# Shaping a minibinder against micrococcal nuclease

Our target is a micrococcal nuclease from Bacteroidota: MNFPKYFYLRLLFVFFLFFRFSENSYSQSKTESVLVTKVSDGDTFWVTYPSGKEEKIRLIGINAPESRKTGKKEVEHFGKEASVFAKQLLFNKRVRLEFDVQKYDRYKRTLAYAYLESGAMVNALLVKEGYAQVATFPPNVRYQELFQKLEREARSAKRGLWK

Our starting design is a 71-residue minibinder: MTLVERLTEEAERFLTPIMIAIVVKYMDELEEEGISGEEADEKTDEFFLKVNPVKEAAVTPAKIAITLTYG

Let's look at the site. A target helix presents a hydrophobic patch, Val84 and Phe85, bordered by Lys80, Glu81, Lys87 and Gln88, with Phe91 and Tyr131 on nearby loops. Two binder helices lie against this surface.

Every structure and binding outcome here comes from computation rather than experiment. Each candidate is made from the best design so far, which we call the parent.

## Val24Leu + Asp45Ala

If we introduce Val24Leu + Asp45Ala, we see far looser predicted binding. In the parent, Val24 on the first helix rests against target Lys80 and Glu81, while Asp45 on the second forms a salt bridge with target Lys87. Leucine may crowd its neighbours, and alanine cannot keep the bridge, but without a reliable pose we can only infer the cause.

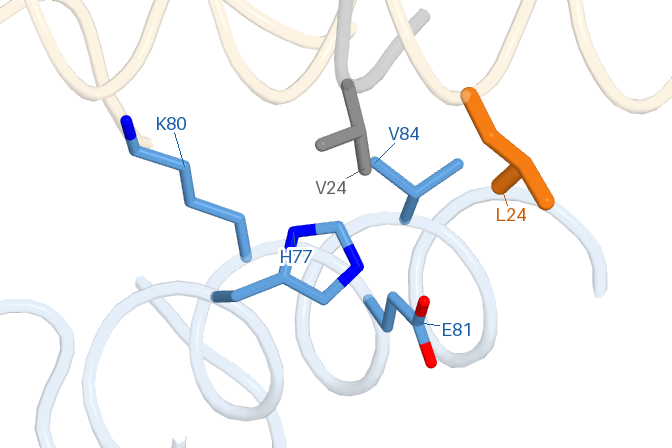
Val24Leu is laid onto the parent's pose near target Lys80 and Glu81, with the old side chain gray, the new one orange and target residues blue. The close-ups each come from a single predicted structure, whose polar contacts are dashed; the text goes by what most predictions agree on, which may be fewer bonds.

## Val23Glu + Phe48His + Leu49Phe

The predicted affinity conferred by Val23Glu + Phe48His + Leu49Phe trails the parent's by a long way. Binder Glu23 gains a salt bridge to target Lys87, and Phe49 still meets target Phe91. But the pose shifts, and His48 loses phenylalanine's contacts with target Val84 and Phe91. The new charge pair apparently cannot replace that hydrophobic packing.

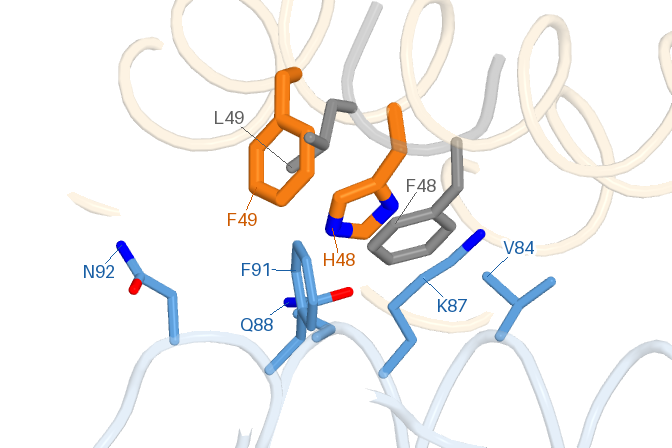
Phe48His + Leu49Phe appears beside target Val84, Lys87, Gln88 and Phe91.

## Lys55Tyr

The model says Lys55Tyr strengthens the interface. On the binder's second helix, lysine only grazes target Gln88, whereas tyrosine packs against it, plausibly because its ring offers a broader surface. Elsewhere, binder Glu9 gains a salt bridge to target Lys128, and binder Arg13 settles against target Glu129 and Arg159. This becomes our parent.

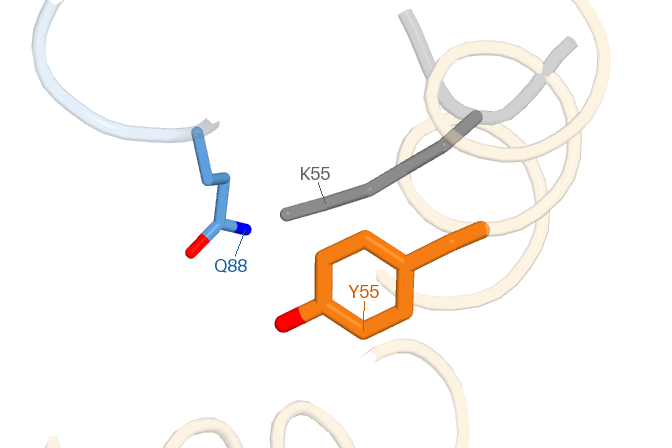
Lys55Tyr is shown with target Gln88.

## Asp28Asn + Asp45Gly + Phe48His

With Asp28Asn + Asp45Gly + Phe48His, we expect a much looser binder than the parent. Binder Asn28 trades a salt bridge to target Lys80 for a hydrogen bond. His48 hydrogen-bonds to target Gln88 but leaves target Phe91, and Gly45 gives up both target Lys87 and Phe91. Glycine may also destabilize the helix, though we cannot separate these effects.

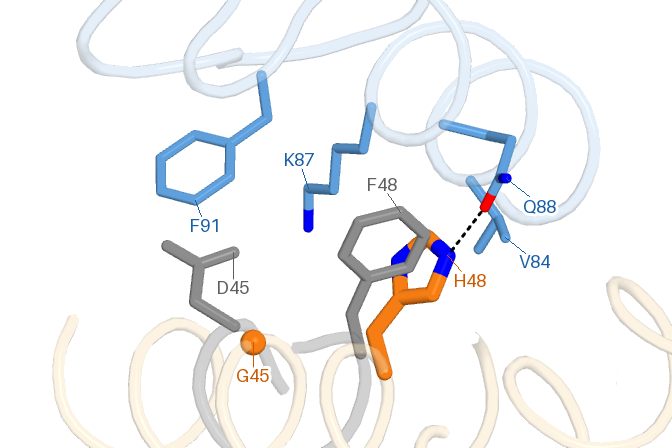
Phe48His + Asp45Gly is drawn with target Val84, Lys87, Gln88 and Phe91.

## Arg13Trp + Ile20Phe + Glu31Trp

If we make Arg13Trp + Ile20Phe + Glu31Trp, binding is predicted to be far poorer. Notice where the parent's Ile20 sits: among target Glu81, Val84, Phe85 and Tyr131. A ring may not fit there, and the tryptophans remove charges that pair with target Glu129 and Lys80. No dependable pose emerges to settle the question.

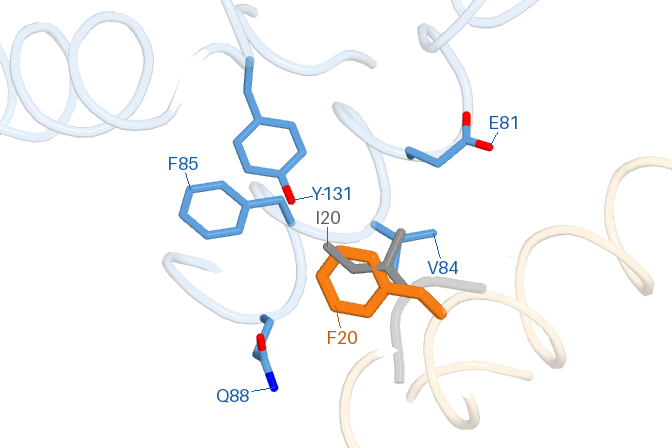
Ile20Phe is shown with target Glu81, Val84, Phe85 and Tyr131.

## Glu9Met + Ile20Ala + Phe48Gln

Introduce Glu9Met + Ile20Ala + Phe48Gln, and we see much looser modelled binding. Binder Ala20 only brushes target Val84, Gln48 loses target Phe91, and Met9 cannot pair with target Lys128. Binder Met19 also loses its packing. New contacts, including a salt bridge from binder Glu38 to target Lys38, seem unable to offset a depleted hydrophobic core.

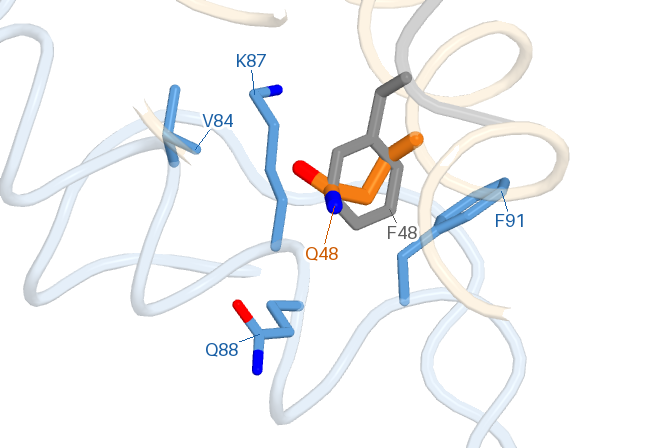
Phe48Gln appears with target Val84, Lys87, Gln88 and Phe91.

## Met19Gln + Ile20Lys + Glu31Asp

The computed affinity with Met19Gln + Ile20Lys + Glu31Asp falls far below the parent's, and the binder's placement becomes uncertain. The parent's Met19 and Ile20 both cover target Val84, so polar replacements probably pay a price for shedding water. The shorter Asp31 may also struggle to reach target Lys80.

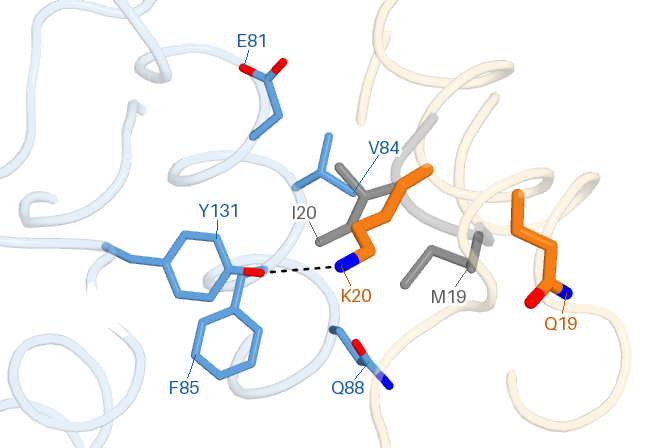
Ile20Lys + Met19Gln is drawn with target Val84, Phe85, Gln88 and Tyr131.

## Asp41Tyr + Asp45Trp + Tyr55Ser

The model says Asp41Tyr + Asp45Trp + Tyr55Ser greatly weakens the interface, leaving no trustworthy pose. Bulky rings replace binder acids near target Arg68 and Lys87, and serine removes the ring lying on target Gln88. The second helix plausibly loses both electrostatic attraction and fit.

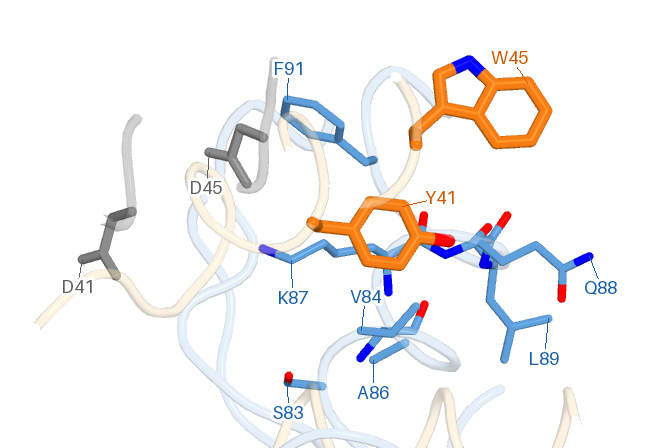
Asp45Trp + Asp41Tyr is laid onto the parent's pose beside target Val84, Lys87, Gln88 and Phe91.

## Leu49Ile + Asn52Gln

For Leu49Ile + Asn52Gln, the prediction is a binder on par with the parent. Binder position 49 still packs against target Phe91, and position 52 still just skims target Gln88. Similar chemistry gives similar contacts, and we keep the parent.

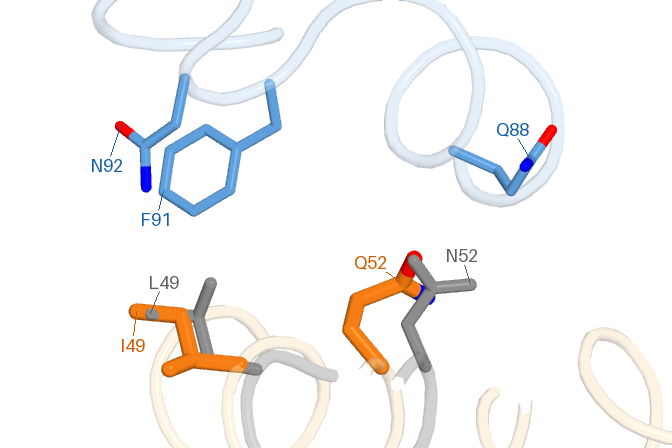
Leu49Ile + Asn52Gln appears with target Gln88, Phe91 and Asn92.

## Glu9Leu

If Glu9Leu is made, binding is expected to be comparable. The salt bridge to target Lys128 disappears, as does binder Arg13's packing on target Glu129, which the leucine only grazes. This lone edit suggests that the bridge is dispensable. The parent stays.

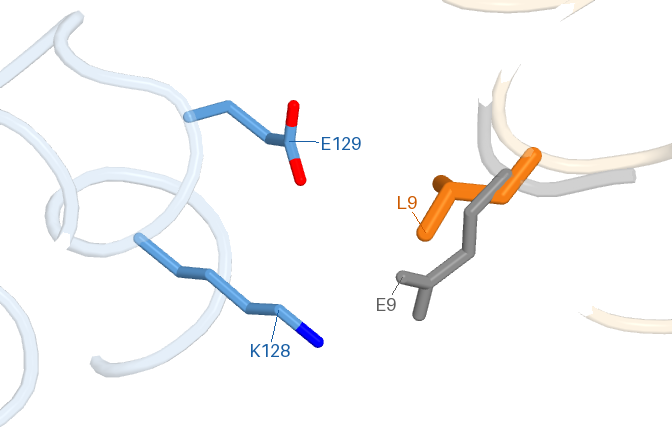
Glu9Leu is shown with target Lys128 and Glu129.

## Asp28Arg + Glu31Met + Leu49Ile

If we introduce Asp28Arg + Glu31Met + Leu49Ile, predicted binding is far looser. Binder Arg28 pairs with target Glu81, but both salt bridges to target Lys80 vanish, and binder Arg13 and Asp45 lose some packing. Ile49 keeps its contact with target Phe91 and is tolerated in an earlier candidate, so suspicion falls on replacing the two acids.

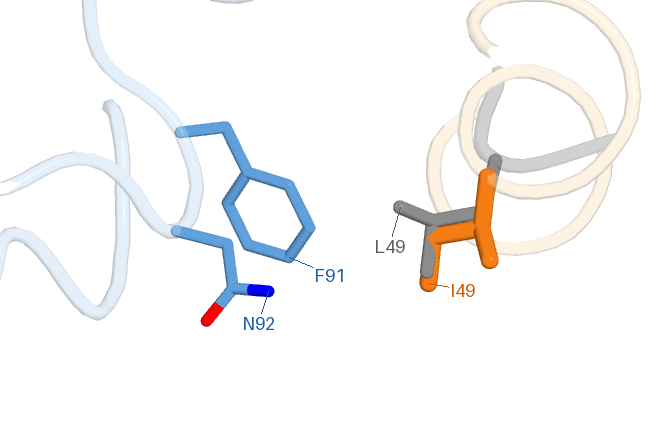
Leu49Ile is drawn beside target Phe91 and Asn92.

## Asp41Asn + Tyr55Glu

The modelled affinity conferred by Asp41Asn + Tyr55Glu lags far behind the parent's. In a shifted pose, binder Asn41 hydrogen-bonds to target Lys87, but Glu55 lets go of target Gln88. Binder Arg13 also loses the packing that arrives with Tyr55. That fits a useful role for the ring, though Asn41 may share responsibility.

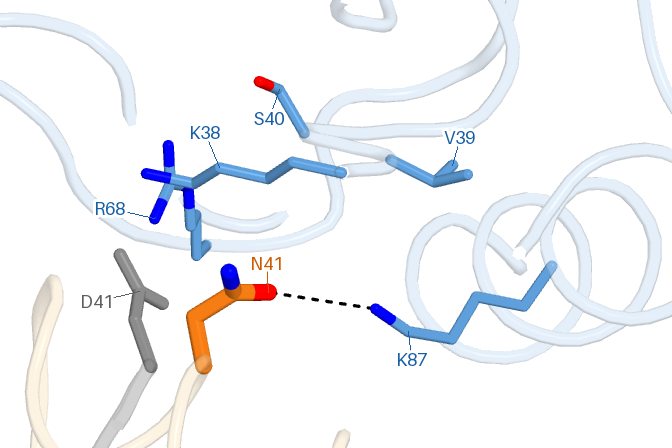
Asp41Asn is shown near target Lys38, Arg68 and Lys87, with the parent laid onto the new pose.

## Ile20Arg + Val24Tyr + Tyr55Leu

The model says Ile20Arg + Val24Tyr + Tyr55Leu sharply weakens the interface. It cannot place this binder with confidence, so we reason from the parent. Arginine would bring charge onto target Val84 and Phe85, tyrosine might crowd target Lys80 and Glu81, and leucine would remove the ring from target Gln88.

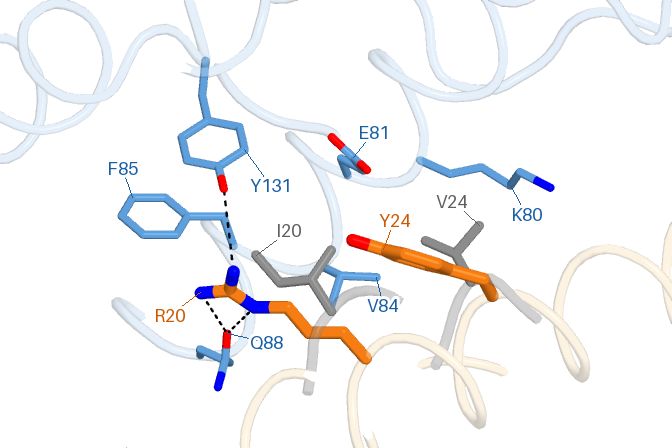
Ile20Arg + Val24Tyr appears with target Lys80, Glu81, Val84 and Phe85.

## Arg13Lys + Asp41Tyr

With Arg13Lys + Asp41Tyr, we expect a far looser binder, and its pose is unresolved. Lysine keeps the charge but lacks the flat guanidinium group of binder Arg13, which meets target Glu129 and Arg159. Tyrosine replaces an acid that only brushes target Arg68. These contacts don't readily explain so large a loss.

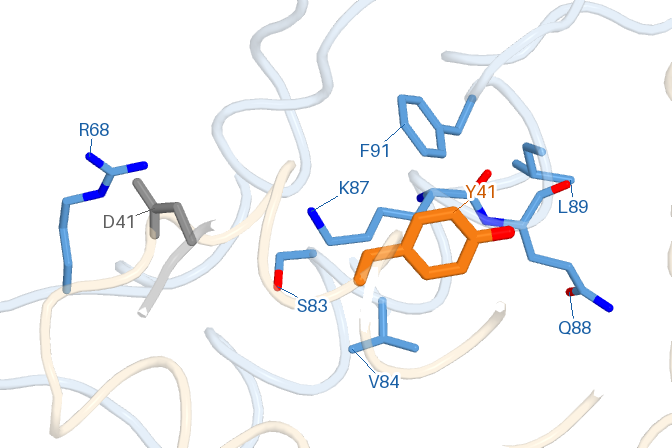
Asp41Tyr is laid onto the parent's pose, with target Arg68, Lys87 and Phe91 among the residues drawn.

## Thr16Arg + Asp28Asn

If we make Thr16Arg + Asp28Asn, binding is predicted to be better. On the first helix, Arg16 keeps threonine's contact with target Phe85 and adds a hydrogen bond to target Gln88, as a long chain with a polar tip can. Asn28 holds target Lys80 by a hydrogen bond instead of a salt bridge, while binder Met19 slips off target Val84. Neither edit is tested alone, and we carry both forward.

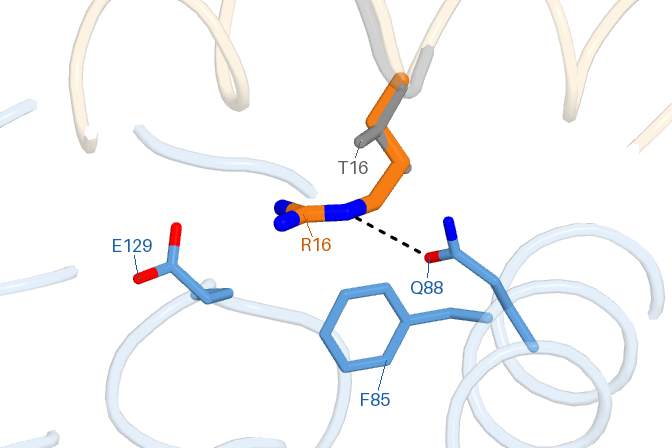
Thr16Arg is drawn with target Phe85, Gln88 and Glu129.

## Pro17Asn + Thr44Ile + Pro61Ala

Introduce Pro17Asn + Thr44Ile + Pro61Ala, and we see tighter computed binding. Binder Asn17 hydrogen-bonds to target Tyr131, where proline makes no lasting contact. Position 44 still only grazes target Lys87, and position 61 has no stable partner. Meanwhile, binder Arg16 gains a salt bridge to target Glu129, and Met19 returns to target Val84. Replacing prolines may also steady the helices. All three edits enter the parent and share the credit.

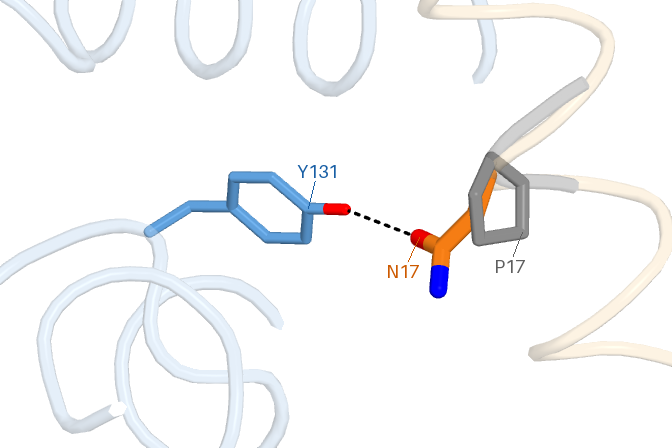
Pro17Asn is shown beside target Tyr131, with the parent laid onto the new pose.

## Glu31Gln

The predicted affinity conferred by Glu31Gln roughly equals the parent's. The salt bridge to target Lys80 becomes a hydrogen bond, so a neutral polar partner seems sufficient here. We keep Glu31.

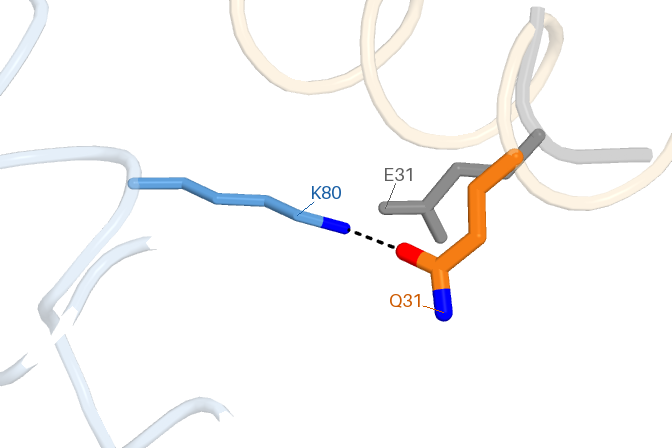
Glu31Gln appears with target Lys80.

## What this target wants

Our best design carries Thr16Arg + Pro17Asn + Asp28Asn + Thr44Ile + Lys55Tyr + Pro61Ala and is predicted to bind far better than the start: MTLVERLTEEAERFLRNIMIAIVVKYMNELEEEGISGEEADEKIDEFFLKVNPVYEAAVTAAKIAITLTYG

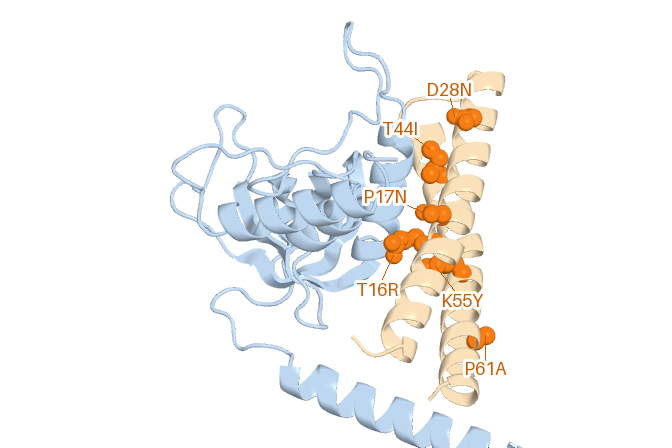
The whole complex shows the target in pale blue and the binder in pale orange, with side chains that differ from the start as orange spheres.

The predictions favor a hydrophobic centre. Binder Ile20 nestles among target Val84, Phe85 and Tyr131, supported by Met19, Val23 and Val24. On the second helix, Phe48 and a leucine or isoleucine at 49 cover target Phe91. Tyr55, against target Gln88, is the only improvement isolated by a single edit.

Around that centre, they favor matched polar partners. Binder Arg13 and Arg16 pair with target Glu129, and Asn17 bonds to target Tyr131. Acids or amides at binder positions 28 and 31 suit target Lys80. Binder Asp45 pairs with target Lys87, and in the final model Asp41 bridges to target Lys38 and Arg68.

They disfavor candidates that shrink, enlarge or charge binder position 20, make 48 polar, strip the acid from 41 or 45, or leave target Lys80 without a polar partner. Those warnings all come from combined edits, so each remains an inference. Still, the pattern recurs: a new salt bridge or hydrogen bond does not rescue predicted binding when central packing is lost.